# Minibinder variants against an Enterobacterales glycosyltransferase

The target was a glycosyltransferase family 2 protein from Enterobacterales.

Target sequence: MKKISIIIPVYNVEKYIEECITSLLSQSYHNYEIIIVNDDTQDASIDKIRYLIDCNSNIKLVEKENGGLSSARNFGLKYATGEFITFVDSDDFIDKDFLKLMISAIGDADICSCGYKEVNEEGQFIRQRNNVFFATDDLFGKAIECINIIPNAWGKVYRKELFNDIKYPEGMLFEDYAVLYQLSYGKKIVFQDNALYNYRIRSGSIMRDFNNNIIDHKFIILNEIYNFLNKNKIYHKYKNNYSTAYIY

Starting binder: SEPLMDKHFRVVLEYYKKAMEKGVAPEKRIEAMNRMQPEVRKIRRGEVTEEELDEFLEEIEELLS

Modelled complex:
């Protein structure tokens, strides 16, 4: 039976974390571990779930200095013992059959990706989002473009070995997009038609240096993709996908 | 358009990288990126000559200097 490591970054999510962890503990698939990565939260996030951690031997709490989402994901990966990885954001929750259907669909593939439901702060359904692709699509090229393929680290089950040489970039916006093309290069991706992940829409805050960080981080990622394509001598094949990503 | 697109990416990626390393003012880096995207659209449509691209690249270099 295939083991899944669920990695949960935690920072300032006291309102949502109990729902998140409860959704993991209610899964219809049972061969999994939960790795909770405390990114040095200052609120009651960990306190709210202490009773669940204490009562469930498959939950592992690890502590790290604050470093953001990528840092927490990379840290959690070091503790993962499962053949497969899934990331769940601590303000989200998953459907009862998420693990079962994703592990069934992945088969011998490297990645399985599902659609997601947008929910409000109370967890009530707003709308559904799905991956959009055609049978003739080159999925690596589509990962570069990131228009119709869901780029998020969550809503996916990955073979753990994909992360042997690939890390999320720390201190960056768009960390999931930054690695998606790397994770997909030369790999088999399958799609689960069901929208099994619940993404919570919250009132956003505007970052003070929004324009500076967004543009610089987009440029850094585009430069890394350009270098990747040239290093692998495939720029000519993917130049149109690259220019599309550049424009968007 | 393929050779011009290759030239565009090679040159502007290097200019922007150097500008970030030098600490060129954020406003100038934002302006440069915003100008580069429409230029790529023009190149894809076949609306840019090599001479026009060279002039554009000089303008970007000056902006990021």
């Amino acid at each position: 039976m295939k083991k899944i490591s669920i990695i949960i970054p935690v920072y300032n999510v006291e309102k949502y974390i109990e729902e998140c962890i409860t959704s993991l503990l209610s899964q219809s698939y049972h061969n999994y571990e939960i790795i909770i990565v405390n990114d040095d939260t200052q609120d009651a996030s960990i306190d709210k779930i202490r009773y669940l951690i204490d009562c469930n031997s498959n939950i592992k709490l690890v502590e790290k200095e604050n470093g953001g989402l990528s840092s927490a994901r990379n840290f959690g990966l070091k503790y993962a013992t499962g053949e497969f990885i899934t990331f769940v954001d601590s303000d989200d929750f998953i459907d009862k059959d998420f693990l079962k259907l994703m592990i069934s669909a992945i088969g011998d593939a490297d990645i399985c990706s599902c659609g997601y439901k947008e929910v409000n702060e109370e967890g009530q359904f707003i709308r559904q989002r799905n991956n959009v692709f055609f049978a003739t699509d080159d999925l690596f090229g589509k990962a570069i473009e990131c228009i119709n393929i869901i780029p998020n680290a969550w809503g996916k089950v990955y073979r753990k070995e994909l992360f042997n040489d690939i890390k999320y970039p720390e201190g960056m916006l768009f960390e999931d997009y930054a690695v998606l093309y790397q994770l997909s290069y030369g790999k088999k991706i399958v799609f689960q038609d069901n929208a099994l992940y619940n993404y919570r829409i919250r009132s956003g805050s505007i970052m003070r240096d929004f324009n500076n960080n967004i543009i610089d981080h987009k440029f850094i990622i585009l430069n890394e993709i350009y270098n990747f394509l040239n290093k692998n001598k495939i720029y000519h094949k993917y130049k149109n996908n690259y220019s599309t990503a550049y424009i968007y | 358009s393929e050779p011009l697109m290759d030239k565009h990416f090679r040159v502007v990626l290097e200019y922007y990288k150097k500008a970030m390393e030098k600490g060129v003012a954020p406003e100038k880096r934002i302006e440069a990126m915003n100008r580069m995207q429409p230029e790529v659209r023009k190149i894809r449509r076949g609306e840019v000559t090599e001479e026009e691209l060279d002039e554009f690249l000089e303008e970007i270099e000056e902006l990021l200097s």

All structures and outcomes here were computed, so each verdict came from a prediction and not an experiment.

## 1. L13N

The binder's L13, in helix 1, lay against the target's F219, N223 and Y226 (throughout, residues numbered above 200 are the target's and the rest are the binder's). Asparagine was predicted to be very helpful, and this variant became the parent sequence. N13 left F219, stayed against Y226, and hydrogen-bonded to N223 and Y242, while D6 gained a salt bridge to K239. Pairing with polar groups in this largely aromatic patch may have contributed.

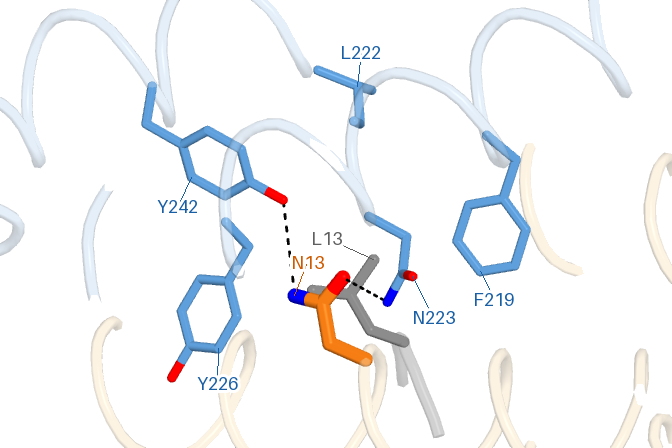
L13N beside target F219, N223, Y226 and Y242, with the old side chain gray, the new one orange and target residues blue. The close-ups each come from a single predicted structure, whose polar contacts are dashed; only those that persist from model to model count as bonds in the text.

## 2. V40L and R44K

In helix 2, V40 touched Y246 and I247, while R44 hydrogen-bonded to S243, T244 and the N240 backbone. The pair was predicted to be very harmful and was dropped. L40 had the same partners as valine, but K44 hydrogen-bonded only to S243. Lysine cannot reproduce arginine's spread of hydrogen-bond donors, though neither mutation could be blamed individually.

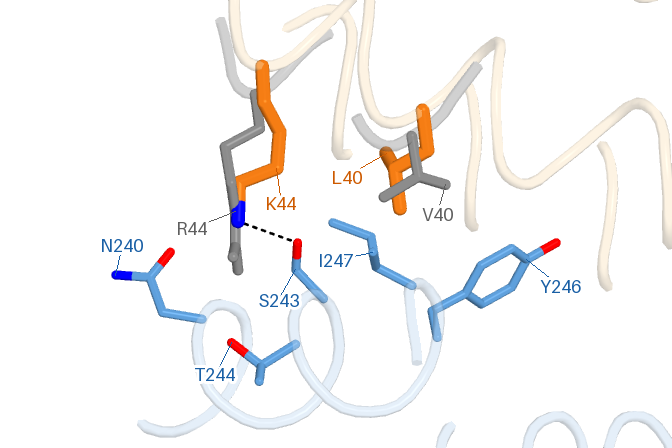
V40L and R44K near target N240, S243, T244, Y246 and I247.

## 3. V12T, I30T and R44K

V12 in helix 1 grazed Y246, I30 in helix 2 contacted N212, I215 and D216, and R44 bonded to N240, S243 and T244. The combination was predicted to be helpful and became the parent sequence. T12 still grazed Y246, T30 kept only I215, and K44 only S243, while H8 and Q37 settled against Y246. That added packing may have offset the losses, but the contacts offered no clear explanation.

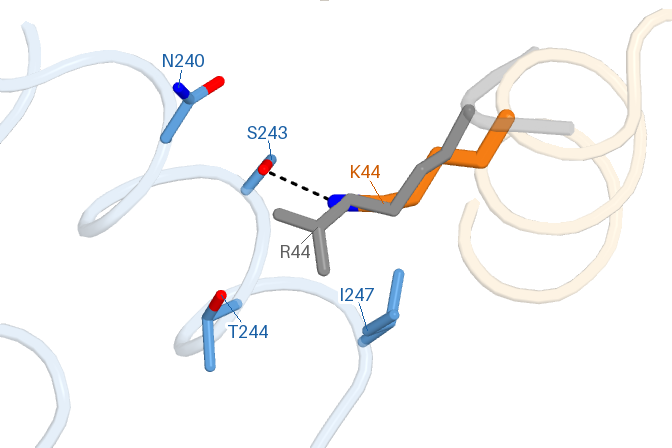
R44K with target N240, S243, T244 and I247.

## 4. N13L

This reversal removed the asparagine bonded to N223 and Y242. It was predicted to be harmless, with no clear gain, so the parent sequence kept N13. Leucine again covered F219, N223 and Y226, and T12 gained a hydrogen bond to Y246. Nonpolar packing apparently served as well as polar bonding here, suggesting that asparagine's earlier advantage depended on the surrounding sequence.

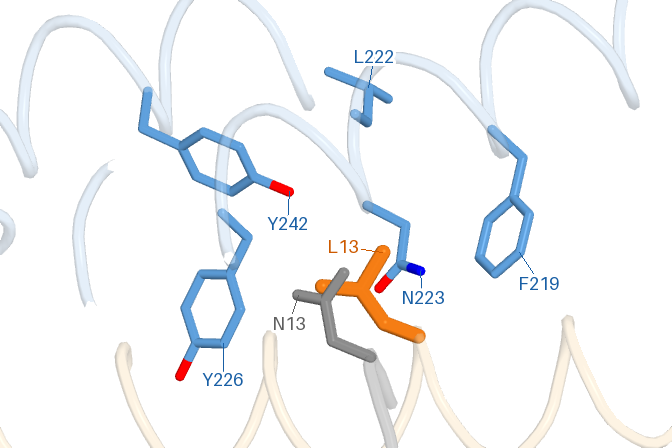
N13L among target F219, N223, Y226 and Y242.

## 5. F9Y and P26V

F9 in helix 1 nestled among Y226, Y235, Y242, S243 and Y246, while P26 in helix 2 only brushed N213. Predicted to be very harmful, the variant was discarded. Y9 hydrogen-bonded to S243 but lost Y235, and V26 touched N212 and D216. The tyrosine-lined pocket may accommodate an extra hydroxyl poorly, although the valine could also have been responsible.

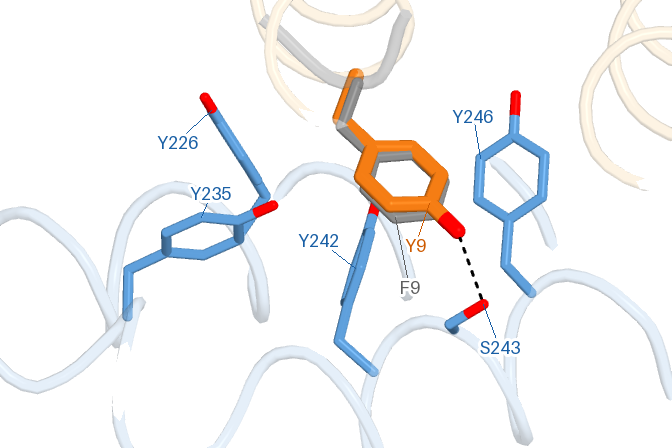
F9Y among target Y226, Y235, Y242, S243 and Y246.

## 6. N13L and P26K

N13 bonded to N223 and Y242, and P26 had little contact with N213. Together the mutations were predicted to be helpful, and both entered the parent sequence. L13 resumed its earlier packing, while K26 lay against N212 and hydrogen-bonded to N213. Since N13L alone had been neutral, the gain pointed to P26K, at least alongside leucine. Lysine's length and donor group probably let it engage asparagines that proline could hardly reach.

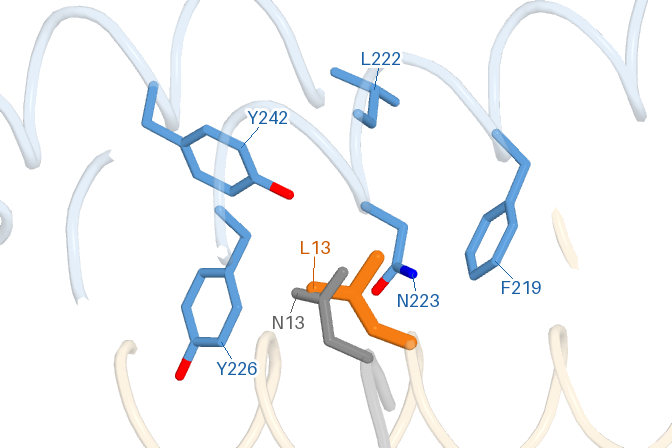
N13L facing target F219, L222, N223, Y226 and Y242.

## 7. F9L and E27A

F9 occupied the tyrosine pocket, whereas E27 in helix 2 had no lasting contact with the target. This variant was predicted to be very harmful and was not kept. L9 retained Y242 and Y246 but lost Y226, Y235 and S243. An underfilled pocket was the likeliest cause, though an indirect effect of E27A could not be excluded.

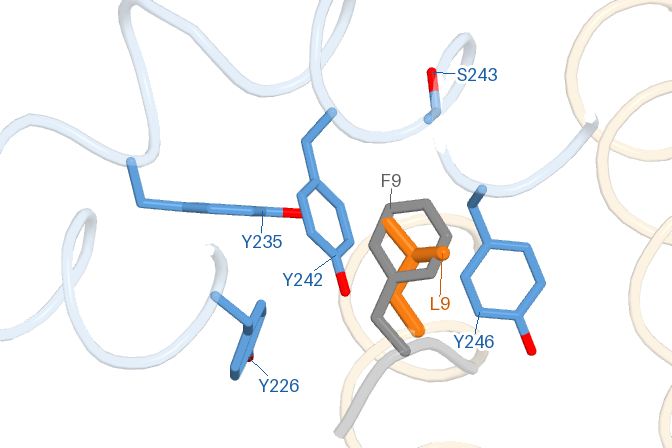
F9L with target Y226, Y235, Y242, S243 and Y246.

## 8. R10M

R10 in helix 1 made only glancing contact with Y226. Methionine was predicted to be harmful, so arginine stayed. M10 was just as peripheral, and the contacts did not explain the result. The lost charge may have mattered within the binder or at longer range.

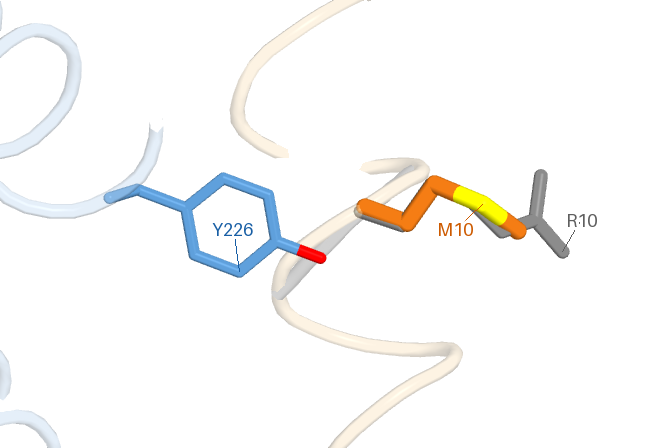
R10M next to target Y226.

## 9. V40L and K44R

V40 rested on Y246 and I247, and K44 hydrogen-bonded to S243. The mutations were predicted to be harmless, leaving the parent sequence unchanged. L40 additionally reached S243, and R44 added a bond to T244 and contact with I247. The extra contacts brought no evident benefit.

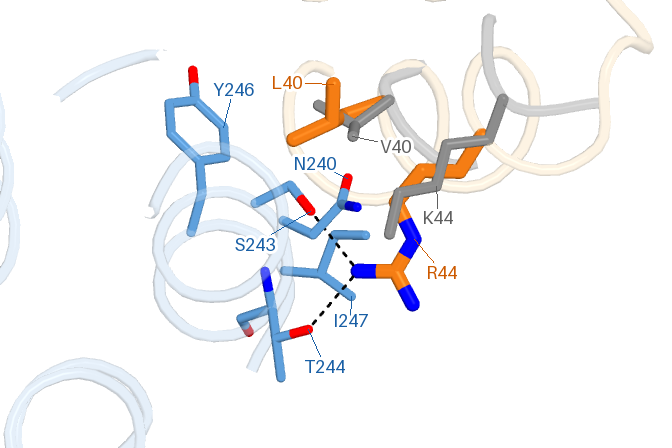
V40L and K44R beside target S243, T244, Y246 and I247.

## 10. D6G

D6 in helix 1 leaned on Y235, hydrogen-bonded to it, and formed a salt bridge with K239. Glycine was predicted to be harmful and was rejected. G6 offered only a backbone hydrogen bond to Y226. Losing the carboxylate's interactions probably mattered, and glycine also tends to destabilize helices.

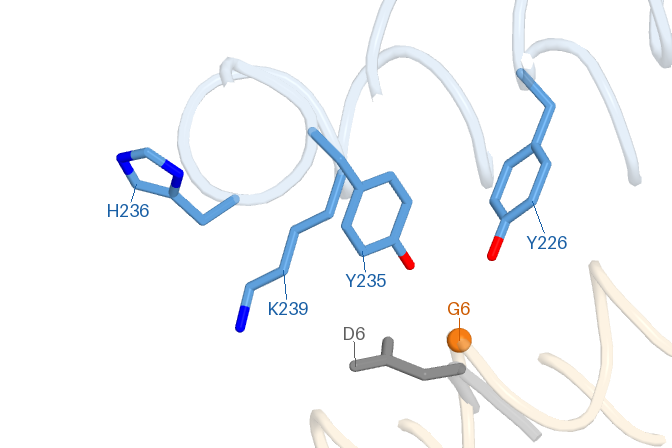
D6G near target Y226, Y235, H236 and K239.

## 11. F9L, L13N and R29K

F9 filled the tyrosine pocket, L13 covered F219, N223 and Y226, and R29 in helix 2 formed a salt bridge with D216. The set was predicted to be very harmful and went no further. K29 preserved the salt bridge and N13 bonded to N223 and Y242, but L9 again reached only Y242 and Y246. F9L, shared with variant 7, was the main suspect, though it was not tested alone.

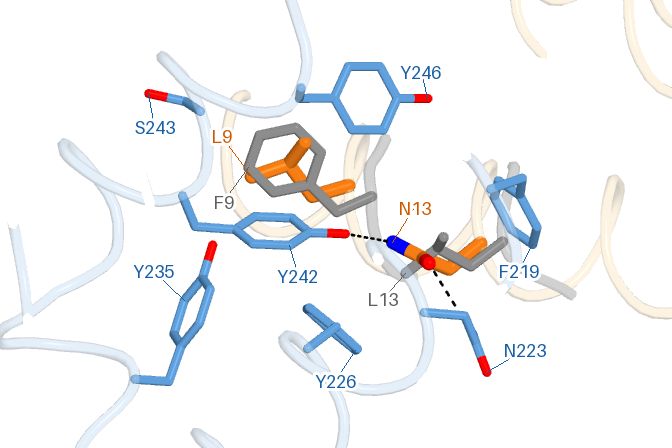
F9L and L13N with target F219, N223, Y226, Y235, Y242 and Y246.

## 12. Y16V, Q37I and V40F

Y16 in helix 1 hydrogen-bonded to D216 and lay on F219. In helix 2, Q37 bonded to the Y246 backbone and, like V40, touched Y246 and I247. The result was predicted to be harmful, and the parent sequence stood. V16 and I37 contacted only F219, while F40 added S243. Nonpolar side chains could not replace the lost hydrogen bonds, a plausible cost that could not be separated from the added bulk of F40.

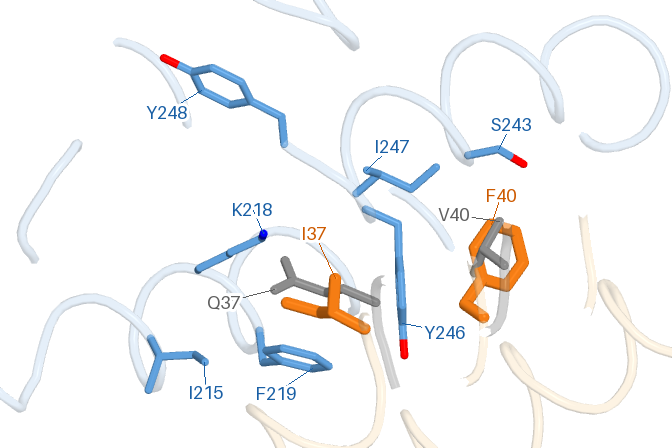
Q37I and V40F around target F219, S243, Y246 and I247.

## 13. L13I and Q37K

L13 sat against F219, N223 and Y226, and Q37 bonded to the Y246 backbone. This pair, predicted to be very harmful, was set aside. I13 kept leucine's partners, whereas K37 lost Y246 and touched only I247. The missing hydrogen bond may explain the drop, but β-branched isoleucine could also have disturbed helix 1, where F9 lost contact with Y235.

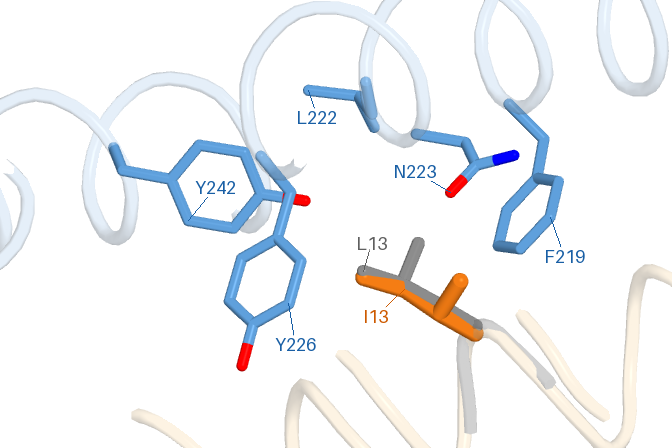
L13I beside target F219, N223 and Y226.

## 14. T12A, L13Y and K26T

T12 hydrogen-bonded to Y246, L13 touched F219, N223 and Y226, and K26 engaged N212 and N213. Changing all three was predicted to be very harmful, and none was retained. A12 and T26 lost their predecessors' hydrogen bonds, while Y13 bonded to N223 but left Y226. D6 also lost Y235, so the damage may have been spread across the interface.

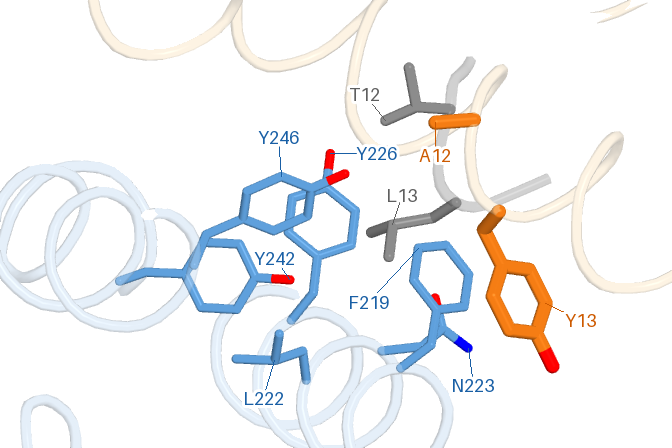
T12A and L13Y near target F219, N223, Y226 and Y246.

## 15. V40L

V40 contacted Y246 and I247. Leucine alone was predicted to be harmless but no improvement, so valine remained. L40 kept both partners and added S243, suggesting room for a slightly larger side chain. The same L40 and K44 pairing had fared very badly in variant 2, so its effect apparently depended on the rest of the binder.

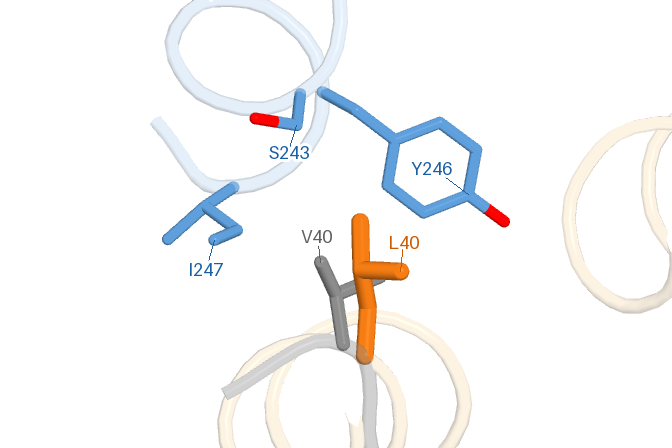
V40L against target S243, Y246 and I247.

## 16. D6N and R10L

D6 engaged Y235 and K239, and R10 skimmed Y226. The variant was predicted to be very harmful and was not adopted. N6 still touched Y235, but its hydrogen bond moved to Y226 and the salt bridge disappeared; L10 remained peripheral. Together with variants 8 and 10, this suggested that both charges were useful.

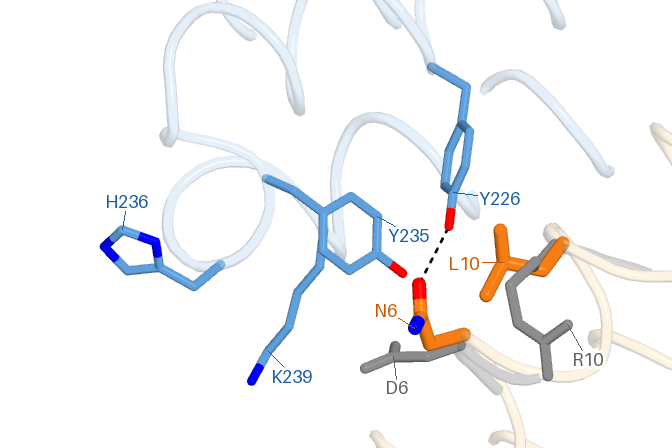
D6N and R10L with target Y226, Y235, H236 and K239.

## What the predictions favored

The best design was variant 6, which differed from the start by V12T, P26K, I30T and R44K. It was predicted to be far better than the starting binder, with a confidently modelled interface.

Final binder: SEPLMDKHFRVTLEYYKKAMEKGVAKEKRTEAMNRMQPEVRKIKRGEVTEEELDEFLEEIEELLS

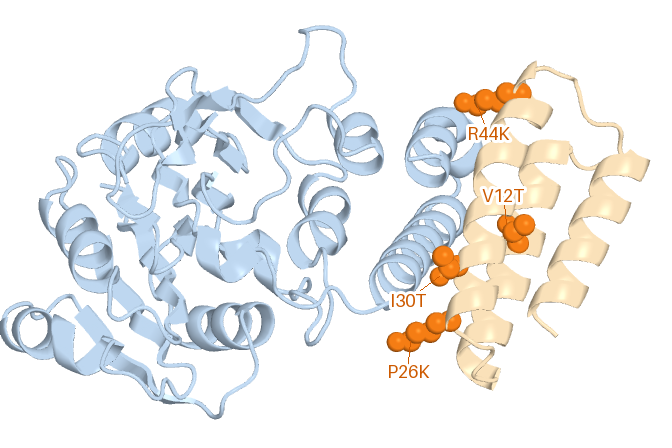
The final complex, with the target pale blue, the binder pale orange and side chains that differ from the start as orange spheres.

On helix 1, the predictions favored phenylalanine at position 9 for the target's tyrosine pocket, aspartate at 6 for Y235 and K239, and arginine at 10 despite its minimal contact. Position 13 accepted leucine or asparagine, depending on context. Around this core, the best design placed hydrogen-bond donors: T12 toward Y246, Y16 toward D216, K26 toward N213 and Q37 toward the Y246 backbone, with R29 supplying a positive charge opposite D216. In that background, position 40 tolerated valine or leucine, and position 44 lysine or, alongside L40, arginine.

The clearest mutations to avoid were D6G and R10M, each tested alone. Variants also fared worse whenever they replaced F9, put isoleucine or tyrosine at 13, or removed the hydrogen bonds of Y16 or Q37, although that evidence came only from combined mutations.